# Fitting a minibinder to bacterial 3-dehydroquinate dehydratase

This site on bacterial 3-dehydroquinate dehydratase poses a mixed chemical problem. A strand offers backbone groups for hydrogen bonding, while nearby helices and loops intersperse greasy side chains with charged ones. A binder must cover the nonpolar surface without stranding polar groups away from water. All structures and outcomes here are computed, not measured in a laboratory.

Target sequence: MGKILLINGANLNRIGKRDPSLYGGKGLDYIVEKVKEYAAGYGIEVDAFQSNHEGEIVDKIQEAEDVYDGIIINPGPFTQYSHAIRVTLGTAGIPTVEVHLVNILKTGEPTVPGKSCTGVVCGFGVNCYLLGVDAIRHEMNQ

Starting 70-residue binder: EISLETMRAILEAVIELGKDNKVFQIGKDAEENYKEENGEETLEIDLVDDNGKIKKYTAIVKDGKATIEQ

Co-folded model of the target and the binder:
């Protein structure tokens, strides 16, 4: 039985409000519900955490090693600059997968936190989060 | 619409390509080159190589198994 921490960074509590054509206007609660439902099919429990504050995300990652078997993280805007999150993910001691709704690889430099992750999945919309569960499952079974 | 099962097959193939402790990074462009014909699906994906360069690959999925071609 596994346990995953799902982290959503800054501004992601506003998903569905800026572009209602994405996901039928549904917000972060919908994504969290889908991830929990998907993971439960494999006997995996998911706790969700969202913060606009870099330091809170750092603190949450530091706590995760003793509680969780993996982390799925969408850093939001912290993707472009947060070495604090990058370093902390590198010390988490458990698999970490960074996810993004859109293909961030197409438009610029590599993600800063993603450099310390097990992997990065982007461009599959909400399913990136579900694929994050699949990637952590792969690590747990190997 | 691309199914989760197809996406998962692609992810598993990408992870297998990098199984020698490489950090996998995969991106999909929703607007490009997706096709489904006779049970075979193809789409373009972005992968990041060992030097940090982004390169395009074609993912081909049939019968729940993915092949990644450059």
């Amino acid at each position: 039985m596994g346990k995953i921490l799902l982290i959503n960074g800054a501004n992601l509590n506003r998903i569905g409000k800026r572009d209602p054509s994405l996901y039928g206007g549904k917000g972060l609660d919908y994504i969290v519900e889908k991830v929990k439902e998907y993971a439960a099919g494999y006997g995996i429990e998911v706790d969700a955490f969202q913060s606009n504050h870099e330091g809170e995300i750092v603190d949450k990652i530091q706590e995760a090693e003793d509680v969780y078997d993996g982390i799925i993280i969408n850093p939001g805007p912290f993707t472009q600059y947060s070495h604090a999150i990058r370093v902390t993910l590198g010390t988490a001691g458990i698999p970490t997968v960074e996810v993004h709704l859109v293909n961030i690889l197409k438009t610029g430099e590599p993600t800063v936190p993603g450099k310390s992750c097990t992997g990065v999945v982007c461009g599959f919309g909400v399913n990136c989060y579900l694929l994050g569960v699949d990637a952590i499952r792969h690590e747990m079974n190997q | 619409e691309i199914s989760l099962e197809t996406m998962r097959a692609i992810l598993e193939a990408v992870i297998e390509l990098g199984k020698d402790n490489k950090v996998f990074q995969i991106g999909k462009d929703a607007e490009e080159n997706y096709k489904e014909e006779n049970g075979e699906e193809t789409l373009e994906i972005d992968l990041v190589d060992d030097n940090g360069k982004i390169k395009k690959y074609t993912a081909i999925v049939k019968d729940g198994k993915a092949t990644i071609e450059q």

The binder lays its first helix against the target's helices and pairs its first strand with target residues T118 to C122. Each variant is compared with the working design, the best so far. Mutations are always in the binder.

## I26->K

What does lysine do in the first strand? It is strongly disfavored by the calculation. I26 packs on target V121 and F124, with backbone hydrogen bonds to V120 and C122. K26 loses V120 and V121, and the binder shifts despite a new backbone bond to target N103. A charge probably suits this nonpolar patch poorly.

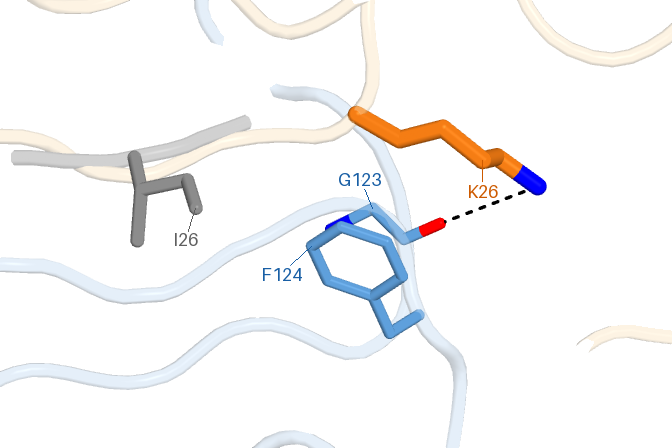
I26->K near target G123 and F124, with the old binder overlaid on the new pose (old side chain gray, new orange, target blue). The close-ups each come from a single predicted structure, whose polar contacts are dashed; the text counts only contacts that most of the models share.

## Q25->M and E69->K

How does a strand methionine fare alongside a charge reversal near the C-terminus? The pair is far inferior by the score. Q25 rests on target V120, which M25 only grazes, and binder F24 loses target T118 as the pose moves. Position 69 makes no lasting contact either way, but neither mutation is isolated.

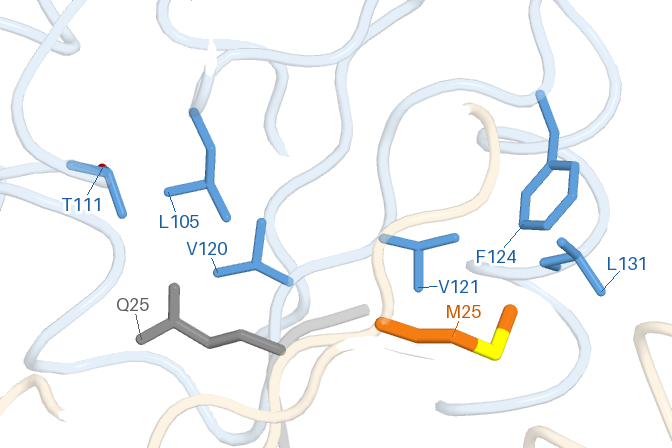
Q25->M with target residues including V120 and V121.

## E32->D and D46->A

What follows from shortening a loop acid and removing one from the third strand? The calculation disfavors this variant. A46 still touches target L105 but cannot make the hydrogen bond from D46 to target N103. Position 32 has no stable contact, so the lost bond is the likelier cause.

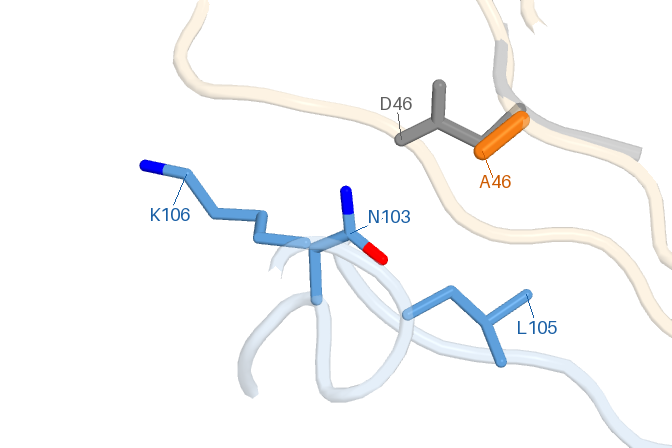
D46->A beside target N103, L105 and K106.

## I26->L

Can leucine stand in for its isomer? Here it is heavily disfavored. L26 keeps target F124 but loses the packing on V121 and the backbone bonds to V120 and C122. Isoleucine branches next to the backbone, which may help hold the strand extended in this design.

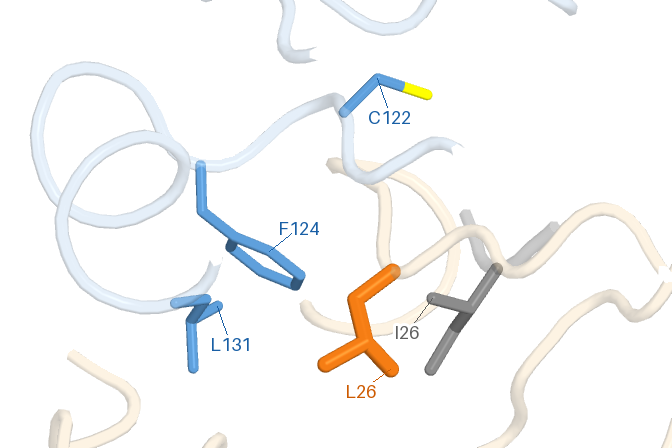
I26->L near target C122, F124 and L131, with the old binder overlaid.

## I15->H

What about histidine in the first helix? The score rates it far inferior. I15 lies against target A135 and H138, whereas the histidine variant cannot be placed reliably. A polar ring may be a poor substitute for aliphatic packing here.

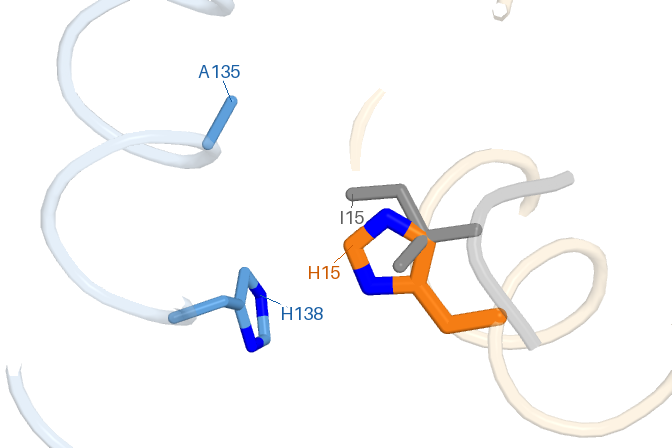
I15->H with target A135 and H138.

## I26->P and D46->Y

How do proline and tyrosine perform in these strands? Together they are strongly disfavored. Proline has no backbone NH, and position 26 loses its bonds to target V120 and C122. The pairing slips, with binder K22 now bonding to V120. Y46 retains target L105 but drops N103, so either mutation could contribute.

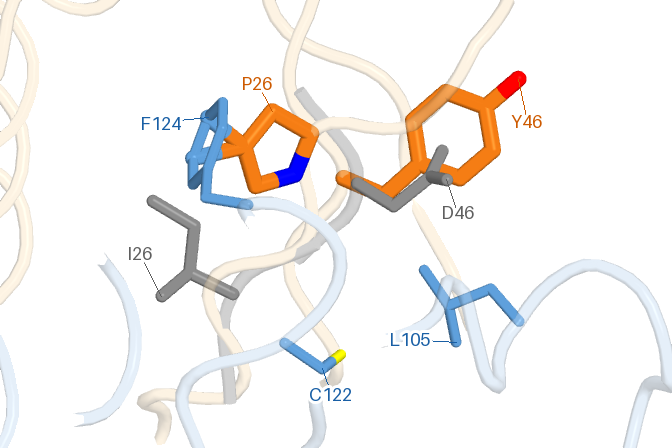
I26->P and D46->Y near target L105, C122 and F124, with the old binder overlaid.

## L4->A and M7->N

What happens when the helix gets smaller, less greasy side chains? The result is far inferior by the score. L4 covers target Y38, N127, L130 and L131, and M7 covers F124, N127 and L131. No dependable pose emerges after the change, suggesting that this patch needs nonpolar bulk from one or both.

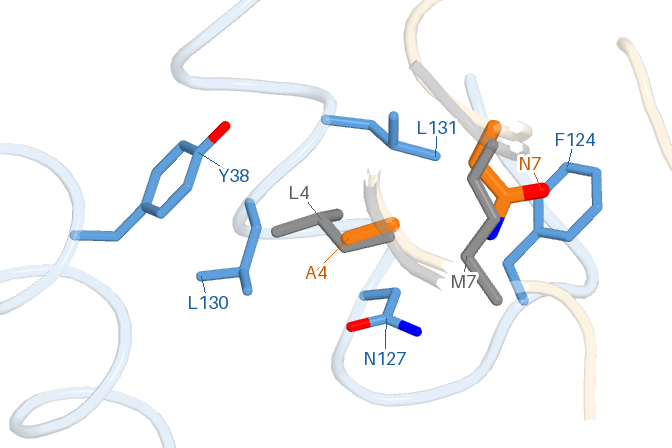
L4->A and M7->N with target Y38, F124, N127, L130 and L131.

## K22->M

Does methionine suit the loop before the first strand? The calculation disfavors it by a wide margin. K22 only brushes target T118, and M22 adds merely faint contacts with G119, V120 and A135. The binder shifts and its F24 loses T118 and G119, so the cost may lie in disturbed strand pairing.

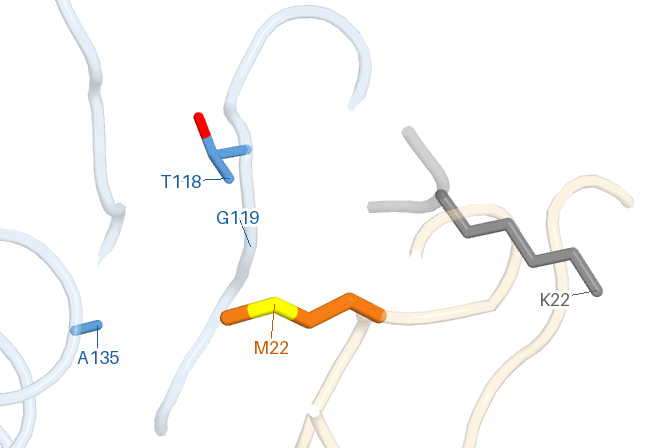
K22->M near target T118, G119 and A135, with the old binder overlaid.

## L11->M and F24->M

Can methionines serve in both helix and strand? This variant is much inferior. M11 keeps the leucine's contacts with target L131 and A135 and adds D134. M24 loses the ring's packing on target T118, G119, V121 and A135, keeping only a backbone bond to V120. Losing the ring is the more plausible cause, though it is not tested alone.

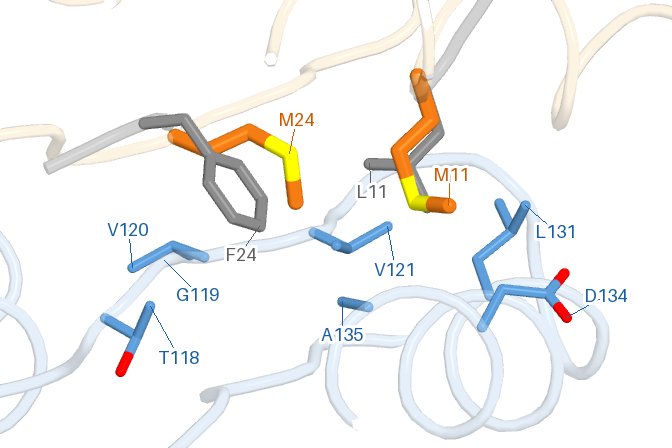
L11->M and F24->M with target residues including T118, V121, L131 and A135.

## D29->N and E32->K

What if the loop after the first strand gives up these acids? The change is sharply disfavored. The salt bridge from D29 to target K106 disappears, neither new residue makes a lasting contact, and the strand slides out of register. A more positive loop may be unwelcome near that lysine.

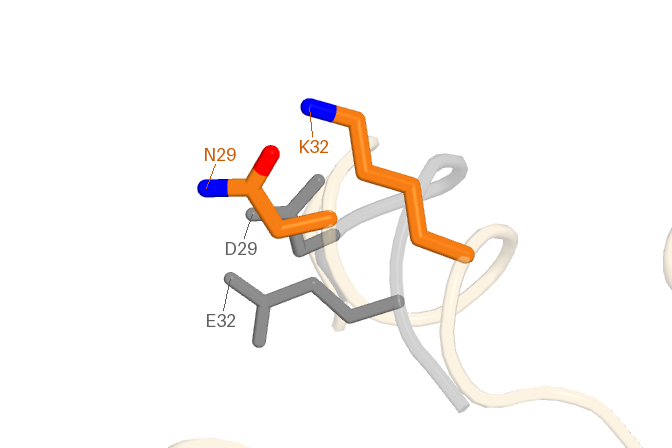
D29->N and E32->K, with the old binder overlaid and no target residue near enough to draw.

## D46->S

Can serine take over from aspartate in the third strand? By the score it is far inferior. S46 loses the hydrogen bond to target N103 and scarcely reaches L105. Alanine and tyrosine also lose that bond, which suggests that aspartate's reach and carboxylate matter.

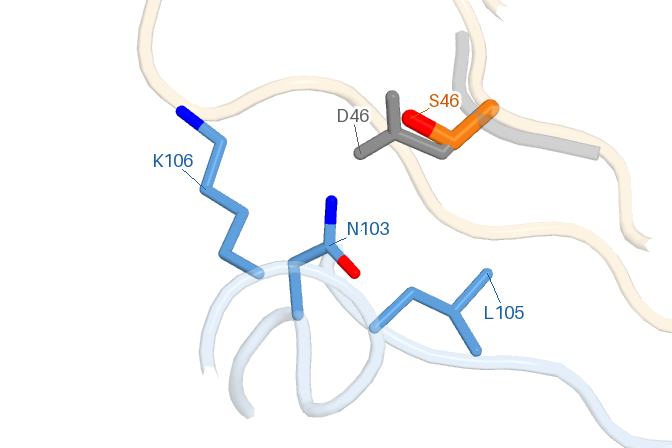
D46->S beside target N103, L105 and K106.

## K28->V

How does valine fare at the end of the first strand? The calculation favors it, and it enters the working design. Like lysine, V28 packs on target G123 and F124 and bonds to the C122 backbone, but its own backbone also bonds to N103. A compact, strand-forming side chain may seat this segment better.

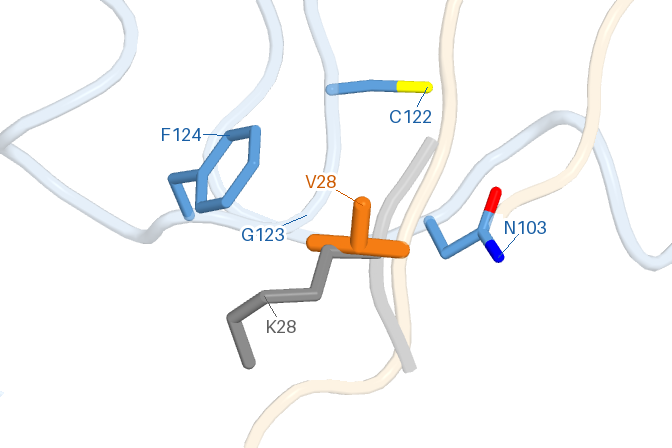
K28->V with target N103, C122, G123 and F124.

## V23->K and I26->L

What does leucine at 26 do now, paired with a loop lysine? The pair is superior by the score, and both mutations are carried forward. V23 hardly touches the target, while K23 packs on T118 and hydrogen bonds to the K115 backbone. L26 loses its packing on target V121 and F124 but this time keeps the backbone pairing. K23, V28 or both may accommodate it, so the earlier leucine result appears to depend on context.

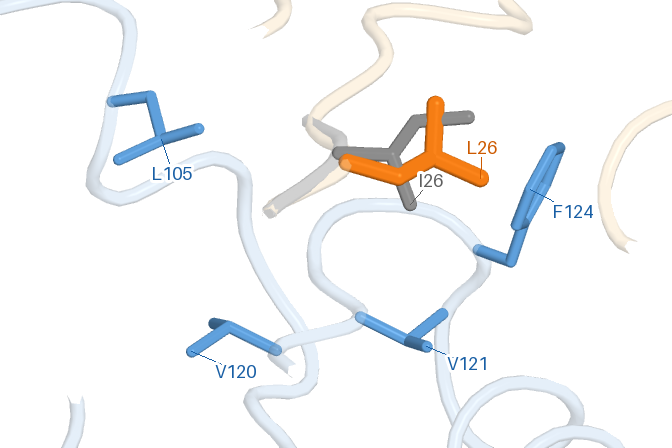
I26->L with target L105, V120, V121 and F124.

## G27->A

What does a methyl group add in mid-strand? The score is essentially unchanged, and glycine stays. A27 packs on target L105 and C122, which glycine only skims, but binder V48 loses L105. The gain and loss may cancel.

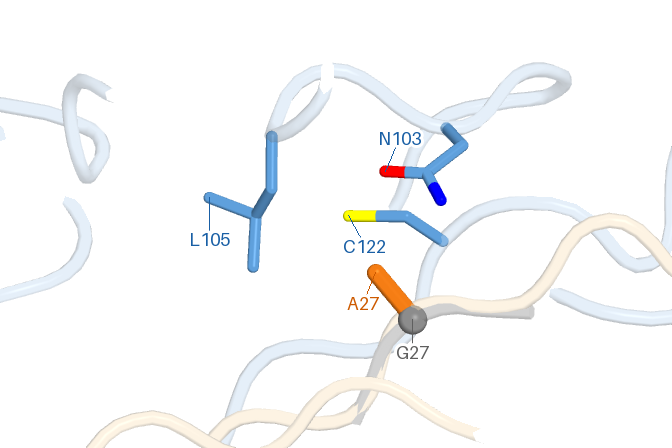
G27->A near target N103, L105 and C122.

## M7->F and D29->S

How does an aromatic helix residue combine with a loop serine? The calculation strongly disfavors the combination. F7 meets the same target residues as methionine. S29 keeps the hydrogen bond that D29 now makes to target N103, but loses its packing on N103 and K106. Binder A30 and L43 also leave target F124, and either mutation could be responsible.

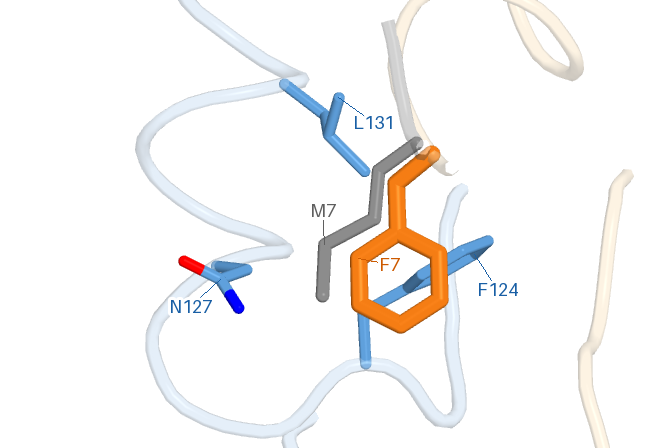
M7->F with target F124, N127 and L131.

## V28->Q

Can glutamine replace the valine? It proves inferior by the score. Q28 retains target C122 and F124 but gives up G123 and the backbone bond to N103. Lysine lacks that bond too, hinting that long polar side chains fit less well here.

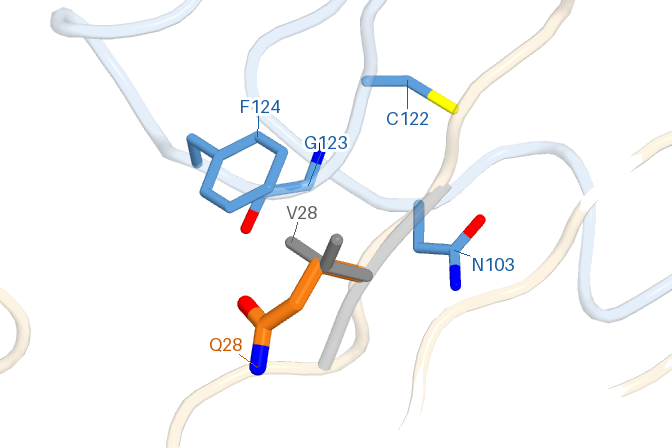
V28->Q with target N103, C122, G123 and F124.

## F24->Y

What difference does a hydroxyl on the ring make? The calculation rates the two about equally, so phenylalanine remains. Y24 preserves the backbone bonds to target T118 and V120, trading packing on V121 and A135 for T118. Either aromatic ring seems able to support the pairing.

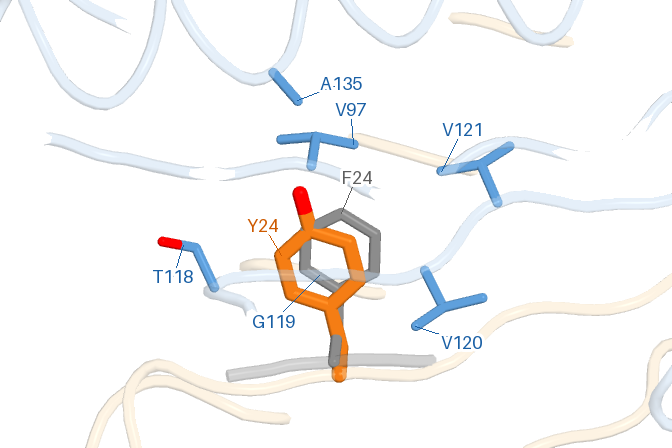
F24->Y with target residues including T118, G119, V121 and A135.

## M7->F and V28->Q

How does phenylalanine at 7 fare alongside glutamine at 28? The variant is disfavored. F7 again covers target F124, N127 and L131, while Q28 again loses N103 and G123. The setback resembles that of glutamine alone, suggesting that F7 costs little and that D29->S matters more in the earlier pair.

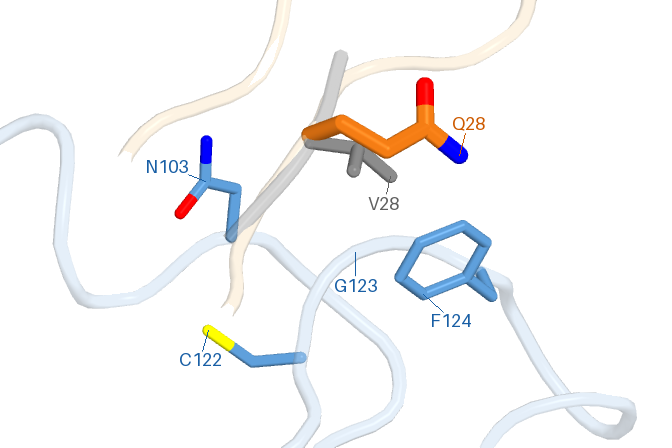
V28->Q near target N103, C122, G123 and F124.

## The resulting design

The best design carries V23->K, I26->L and K28->V. It is far superior to the start by the score, and its interface is predicted with confidence.

Final sequence: EISLETMRAILEAVIELGKDNKKFQLGVDAEENYKEENGEETLEIDLVDDNGKIKKYTAIVKDGKATIEQ

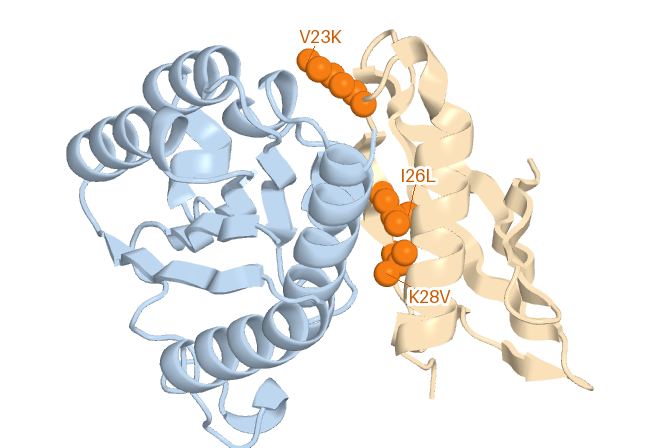
The final complex, with the target pale blue, the binder pale orange and the changed side chains as orange spheres.

## What this target wants

The predictions favor a strand that stays in register, with binder positions 24, 26 and 28 bonding to the backbone of target T118, V120 and C122. They prefer an aromatic ring at 24, isoleucine or, in the right context, leucine at 26, and compact valine at 28.

On the helix, the favored design keeps nonpolar side chains at 4, 7, 11 and 15 over the target surface around Y38, F124, L131 and A135. Binder R8, never varied, forms a salt bridge with target D134. At the edges, the predictions favor aspartates at 29 and 46 near target N103 and K106, and retain lysine at 23 reaching the target K115 backbone.

The calculations argue against lysine or proline at 26, histidine at 15, methionine at 22, long polar residues at 28, shrinking 4 and 7 together, and removing the acids that face the target's N103 and K106.